# Nanobody replacements against a bacterial RsbRD-type protein

The target is a bacterial protein containing an RsbT co-antagonist RsbRD N-terminal domain. Its site is mostly helical, mixing charged side chains with aromatic and aliphatic ones.

Target sequence: MDSELKRAHPGHEASVLTRLVNLIEGDAGDLTKSWLAQVRHDASLPNYQRLDNSELYNRAYRVYSHLGKWISRETTKEEIARDYIALGAQRRKEGFALSEVIQALFLIRRTLWRKIMDEGLLDTTYDLYQAIELNDRVTLFFDRAVFFTAVGYERGA

The binder is a 126-residue nanobody, with residues numbered sequentially along each chain rather than by an antibody scheme.

Starting binder: DVQLVESGGGLVQAGGSLRVSCAASGRTFRISDMGWFRQAPGKEREFVAAIDLSTGSTYYADSVKGRFTISRDSAKNTVYLQMNSLKPEDTAVYYCAASDSAVDLPLSEAENYNYWGQGTQVTVSS

Modelled complex:
């Protein structure tokens, strides 16, 4: 992935935004484990609870481990649409309710933000603006992911 | 764009071993998964093996489990397929494939791969 968030210049420190993205991607495994625990205890996810953790792992891990790609200005709406429409069609074929898939995506986002808030990197007003910019990009990605997953359900045979 | 080049095919006796390689070049940072498919004359292309490049998880067709091993060298963007205990029915053109999709889709389905190599012939004589 080649993104503005990964273009650290010689002699410049990485921005808080870049460090937060790298933190999430580096902790993708631990975040996924936290997500799996939440899935196990969420009564709205009965069909997810029938699957082993190994079968669910990539559903969150790929979001966390590719966060920089998903929020990069180089990633087009059309790329997100292609991927999440295909995902929606596949999850419908697998027998998951759309509401379960959407709730699973919301838990991925919630776990991501918990990690950001827990890290203590937000010490200055500038840091807060960087975190707000990250939140805006992440929100846009998840809005699109949810929308295109639903499109995939509507088009899925 | 991504280019995939297979190498290492050839003729081998039944029961023998062969290792094929797939080198990816170009915009390889976008690749999330790589896999191997094969096609024998007059047959449909079939899934052989795949690896998720982010987790290292591997997947195999039932016909090759225990005999074939997929692995990677991420520093060089190269994926290997070690084929042991080869049988005449393993004879095929072996194609490398790659996907730039970051969602969790079945890696055994050819339609989930965006990039394809030219193939390398593997022939297993009886």

All structures and statements about binding here come from computation, not experiment.

At the start, the binder's CDR3 runs across target W70, Y84, L87 and Q90, while binder D33 and D52 pair with target R62. Each candidate is built from, and compared with, the working design, the best one so far.

## T55->S/L105->I

Binder T55 in CDR2 rests on target Y57 and Y61, and binder L105 in CDR3 on target A86, L87 and Q90. What do two conservative replacements do?

They are predicted to be tolerated, with no clear gain, so the starting binder remains the working design. I105 keeps leucine's partners. S55 loses target Y57, but hydrogen bonds appearing elsewhere may compensate.

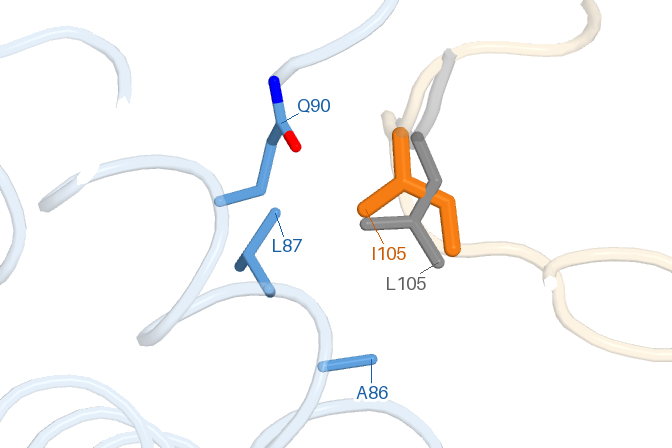
L105->I beside target A86, L87 and Q90, with the old side chain gray, the new one orange and target residues blue. Throughout, dashed lines are the polar contacts of just the one model drawn; the text counts only contacts that most of the models share.

## F29->W/S54->Y/A102->P

Binder F29 in CDR1 has no lasting target contact, S54 in CDR2 grazes target Y61, and A102 in CDR3 lies against target H66 and W70. How do larger rings and a proline fare?

The candidate underperforms in silico and is set aside. It cannot be placed reliably on the target, so contacts offer no explanation. Proline might distort CDR3, but the aromatics could also be responsible.

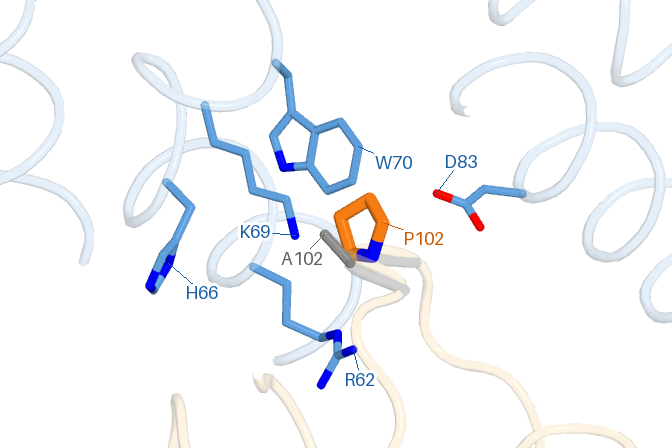
A102->P near target R62, H66, K69, W70 and D83.

## D33->E/V103->F/N114->Q

Binder D33 in CDR1 forms a salt bridge with target R62. In CDR3, V103 nestles among target W70, D83, Y84 and L87, and N114 brushes target R82. What happens when all three grow?

The change is predicted to be severely damaging and is dropped. No dependable pose emerges. Phenylalanine may overfill valine's enclosed space, though it is not tested alone.

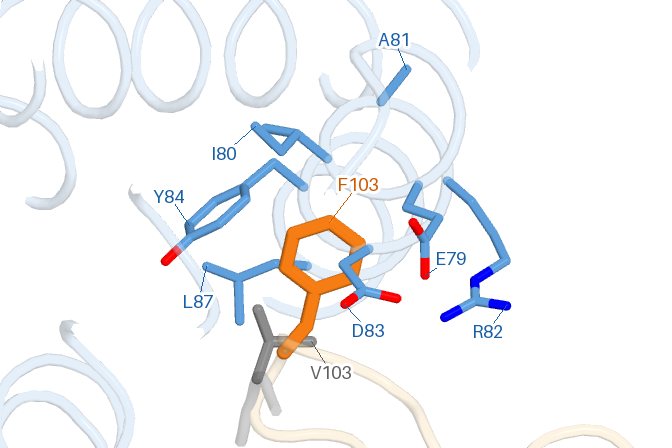
V103->F laid onto the earlier design's pose, near target D83, Y84 and L87.

## I31->Y/L53->W

Neither binder I31 in CDR1 nor L53 in CDR2 touches the target consistently. What do aromatics do here?

The pair is predicted to stabilize the complex, and this candidate becomes the working design. Y31 meets target H66, while W53 lies against target R62 and H66. Flat rings suit histidine and arginine, and the added contact probably outweighs losses such as the salt bridge from binder R30 to target E79. The two replacements share the credit.

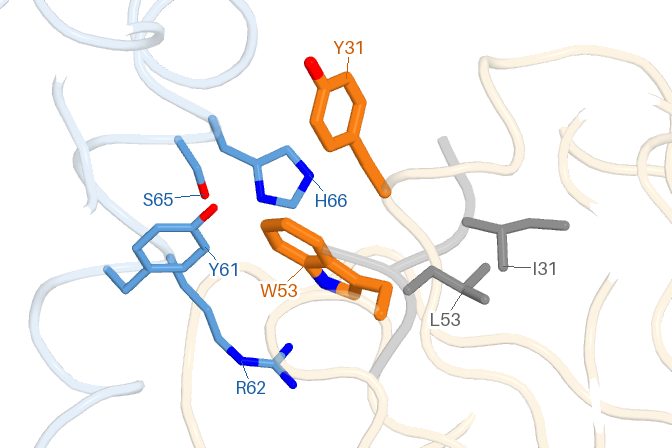
L53->W and I31->Y beside target Y61, R62, S65 and H66.

## F29->A/D52->S/S54->P

Binder F29 still has no steady partner. In CDR2, D52 hydrogen-bonds to target N58 and pairs with target R62, while S54 bonds to N58 and touches target Y61. How do two smaller side chains and a proline compare?

This candidate outperforms the working design in silico and takes its place. A29 makes no regular contact and S52 only skims N58, but P54 fits against target Y61, R62 and H66. The backbone of binder W53 also gains a hydrogen bond to R62. Proline may hold CDR2 in a shape that repays the lost salt bridge, although no replacement is isolated.

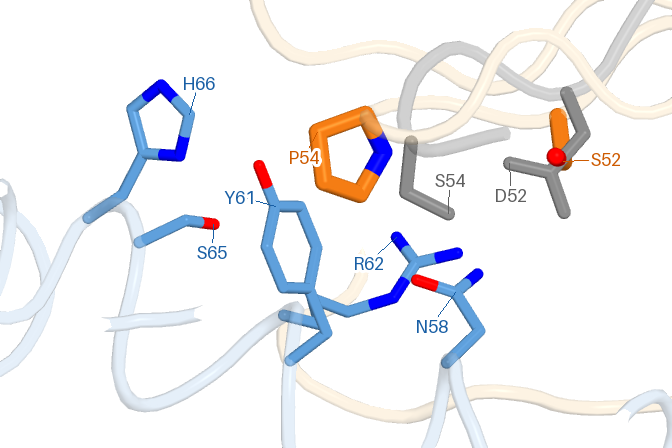
S54->P and D52->S beside target N58, Y61, R62, S65 and H66.

## Y31->F

Binder Y31 in CDR1 now leans on target H66 and K69. What follows from removing its hydroxyl?

The replacement is predicted to be advantageous and joins the working design. F31 keeps both partners, and binder E111 gains a salt bridge with target K93. The ring appears sufficient, and dropping the hydroxyl may avoid partly burying a polar group. The local contacts alone do not explain the gain.

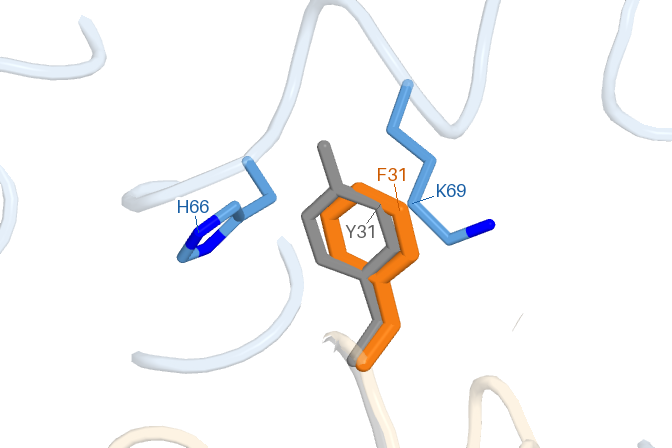
Y31->F next to target H66 and K69.

## N114->H

Binder N114 in CDR3 makes only glancing contact with target R82. What difference does a histidine make?

It is predicted to destabilize the complex, so asparagine stays. H114 does settle against R82, which shows that extra contact need not improve a design. The contacts leave the cause unclear.

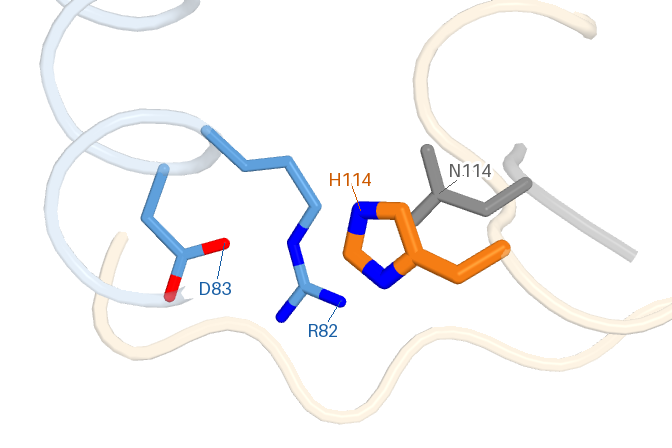
N114->H near target R82 and D83.

## T55->D/A102->G

Binder T55 in CDR2 touches target Y57, N58 and Y61. Binder A102 in CDR3 sits against target W70 and D83, with a backbone hydrogen bond to D83. How do an acid and a glycine perform?

Together they underperform in silico and are not kept. D55 hydrogen-bonds to N58 but leaves Y57, while G102 keeps the backbone bond but loses its side-chain contacts. Binder W53 also loses its backbone bonds. Removing alanine's methyl group may leave a gap and loosen CDR3, though D55 could contribute.

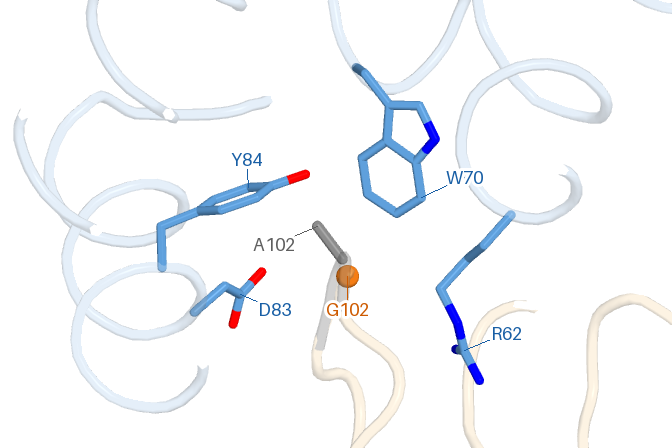
A102->G near target R62, W70, D83 and Y84.

## D33->E/S52->Y/Y115->H

Binder D33 in CDR1 pairs with target R62, while S52 in CDR2 and Y115 in CDR3 lightly touch target N58 and R82, respectively. What comes of changing all three?

The candidate underperforms by a wide margin in silico, leaving the working design unchanged. E33 keeps the salt bridge, Y52 reaches target Y61 and R62, and H115 has no steady partner. The pose shifts, taking binder F31 off target H66 and K69 and bringing binder R30 near the similarly charged K69. Added bulk around R62 may displace the binder.

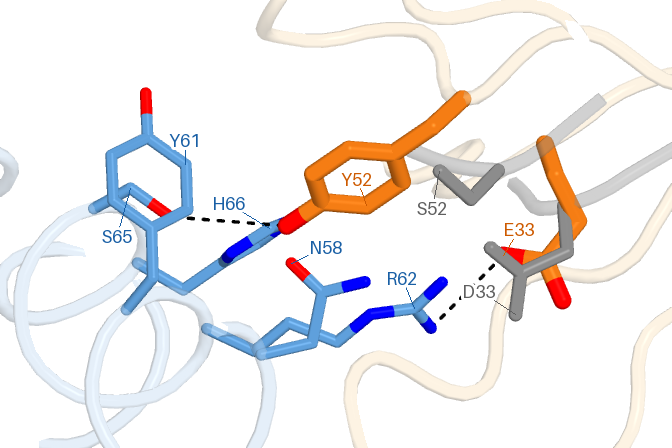
S52->Y and D33->E beside target N58, Y61, R62, S65 and H66.

## D100->M/A102->G

In CDR3, binder D100 forms a salt bridge with target R82 but also sits near the acidic target E79. Binder A102 contacts target W70 and D83. What do methionine and glycine make of this patch?

They are predicted to destabilize the complex greatly and are discarded. No trustworthy pose is found. Methionine cannot form the salt bridge and glycine may loosen the loop, which could together outweigh any relief from repulsion.

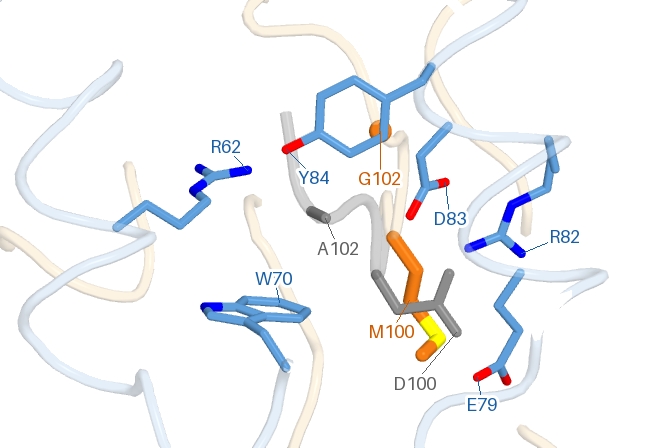
A102->G and D100->M laid onto the earlier design's pose, near target W70, E79, R82 and D83.

## D104->S

Binder D104 in CDR3 lies along target N58 and R59 and now forms a salt bridge with target R62. How does a neutral serine compare?

This single replacement is predicted to be highly damaging, so aspartate remains. S104 touches only R59. Farther away, binder R27 loses its links to target E74 and E79, and binder F31 leaves target K69. A negative charge between the target's arginines probably helps anchor the whole arrangement.

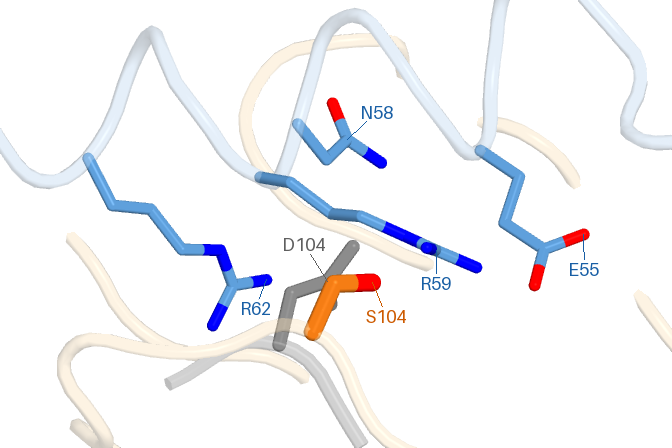
D104->S beside target E55, N58, R59 and R62.

## W53->L/P106->E

Binder W53 in CDR2 covers target R62, H66 and W70, with backbone bonds to target N58 and R62. Binder P106 in CDR3 rests on target Q90. What results from restoring leucine and adding an acid?

The candidate falls far behind in silico and is not carried forward. L53 makes no lasting contact, E106 forms a backbone bond to Q90, and binder F31 leaves H66. Leucine probably cannot cover the surface that tryptophan does, though losing proline may also matter.

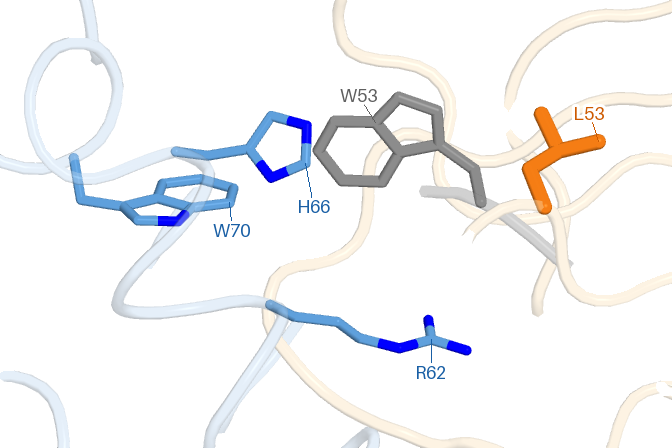
W53->L near target R62, H66 and W70.

## R27->A/F31->N/W53->F

In CDR1, binder R27 bonds to the backbone of target E74 and pairs with target E79, while F31 touches target H66 and K69. Binder W53 spans target R62, H66 and W70. How do smaller side chains fare?

The set is predicted to be very damaging and is rejected. The pose moves, A27 and N31 lack steady partners, and F53 retains only backbone bonds. Binder P54 also leaves R62 and H66. Losing so much cover around H66, along with R27's charge, likely explains the decline.

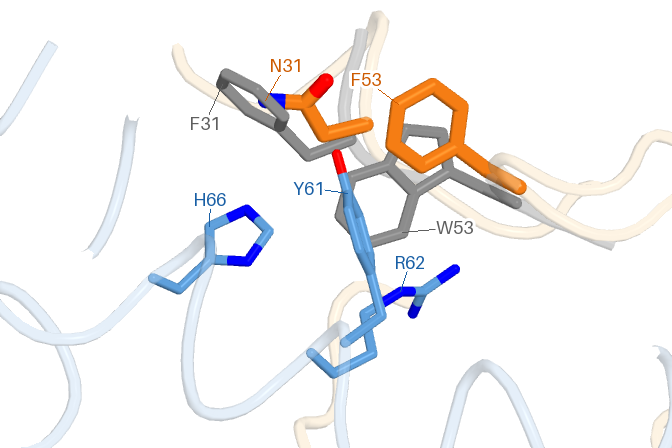
W53->F and F31->N near target Y61, R62 and H66, with the old binder laid onto the new pose.

## P106->D/Y115->G

In CDR3, binder P106 sits against target Q90, and Y115 just reaches target R82. What is the effect of aspartate and glycine?

They are predicted to destabilize the complex sharply, and the working design stands. D106 makes a backbone bond to Q90, G115 has no regular contact, and binder D104 loses its salt bridge with target R62. Both original residues may support CDR3's shape. An acid at 106 might also be repelled by nearby target E94.

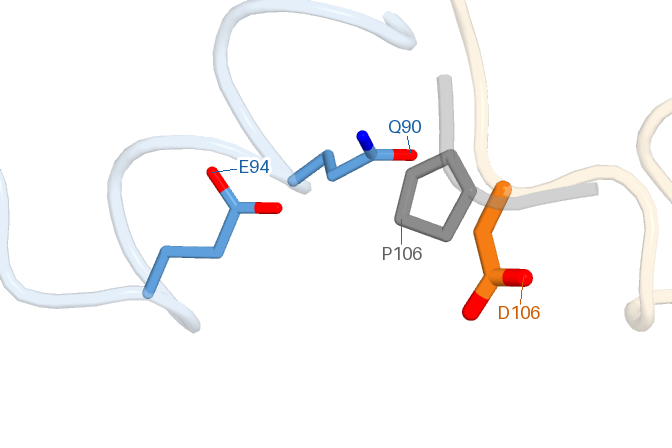
P106->D beside target Q90 and E94.

## V103->E/L105->F

In CDR3, binder V103 contacts target D83, Y84 and L87, with a backbone bond to target R62. Binder L105 lies on target A86, L87 and Q90. How does this patch respond to a charge and a ring?

The candidate underperforms badly in silico and is dropped. Its placement is too uncertain to assign contacts. Glutamate would bring charge into a largely nonpolar spot beside the acidic D83, and phenylalanine may be too bulky.

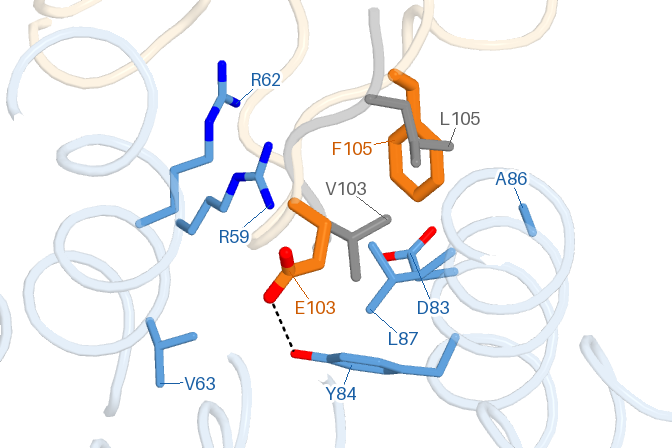
V103->E and L105->F near target R62, D83, Y84, A86 and L87.

## D100->S/S101->R/N114->R

In CDR3, binder D100 pairs with target R82, S101 hydrogen-bonds to target D83 and R62, and N114 grazes R82. What does a more positive loop do?

It is predicted to be strongly damaging and is not adopted. R101 gains a salt bridge with D83, but both new arginines sit near R82, while S100 only brushes target K69. Surrounding R82 with like charges after removing its acidic partner probably costs more than the new bridge returns.

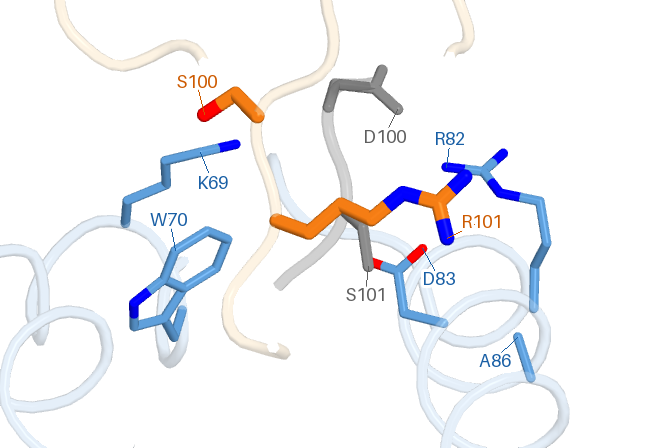
S101->R and D100->S near target K69, W70, R82, D83 and A86.

## The resulting design

The best design overall carries F29->A/I31->F/D52->S/L53->W/S54->P. It far outperforms the starting binder in silico, with a confidently predicted interface.

Final binder: DVQLVESGGGLVQAGGSLRVSCAASGRTARFSDMGWFRQAPGKEREFVAAISWPTGSTYYADSVKGRFTISRDSAKNTVYLQMNSLKPEDTAVYYCAASDSAVDLPLSEAENYNYWGQGTQVTVSS

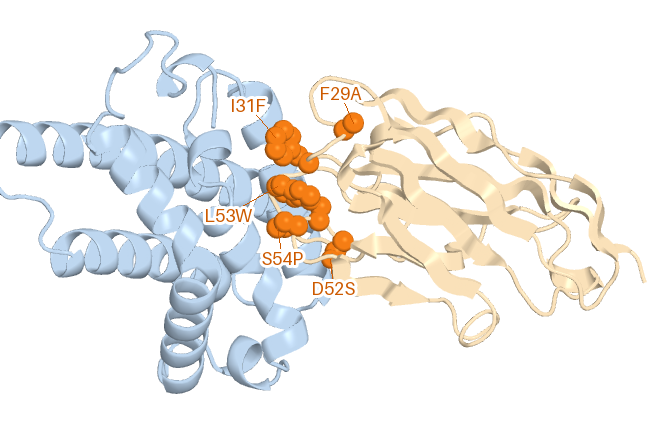
The whole final complex, with the target pale blue, the binder pale orange and side chains that differ from the start as orange spheres.

## What this target wants

The predictions favor rings around target R62 and H66: binder F31, W53 and P54, with a small residue at 52 and T55 against target Y57 and Y61. They also favor acids facing the target's arginines, with binder D33 and D104 at R62 and D100 at R82. Binder R27 and E111 add salt bridges to target E79 and K93.

Along the target surface from W70 and D83 to Q90, the predictions favor compact CDR3 residues: S101 for hydrogen bonding, then A102, V103, leucine or isoleucine at 105, and P106.

They argue against neutralizing binder D104, shrinking W53, enlarging or charging V103, placing glycine at 102 or an acid at 106, and adding positive charge near target R82. The evidence is most direct for keeping D104 and for preferring phenylalanine to tyrosine at 31 and asparagine to histidine at 114, since the other preferences rest on combined replacements or modelled contacts.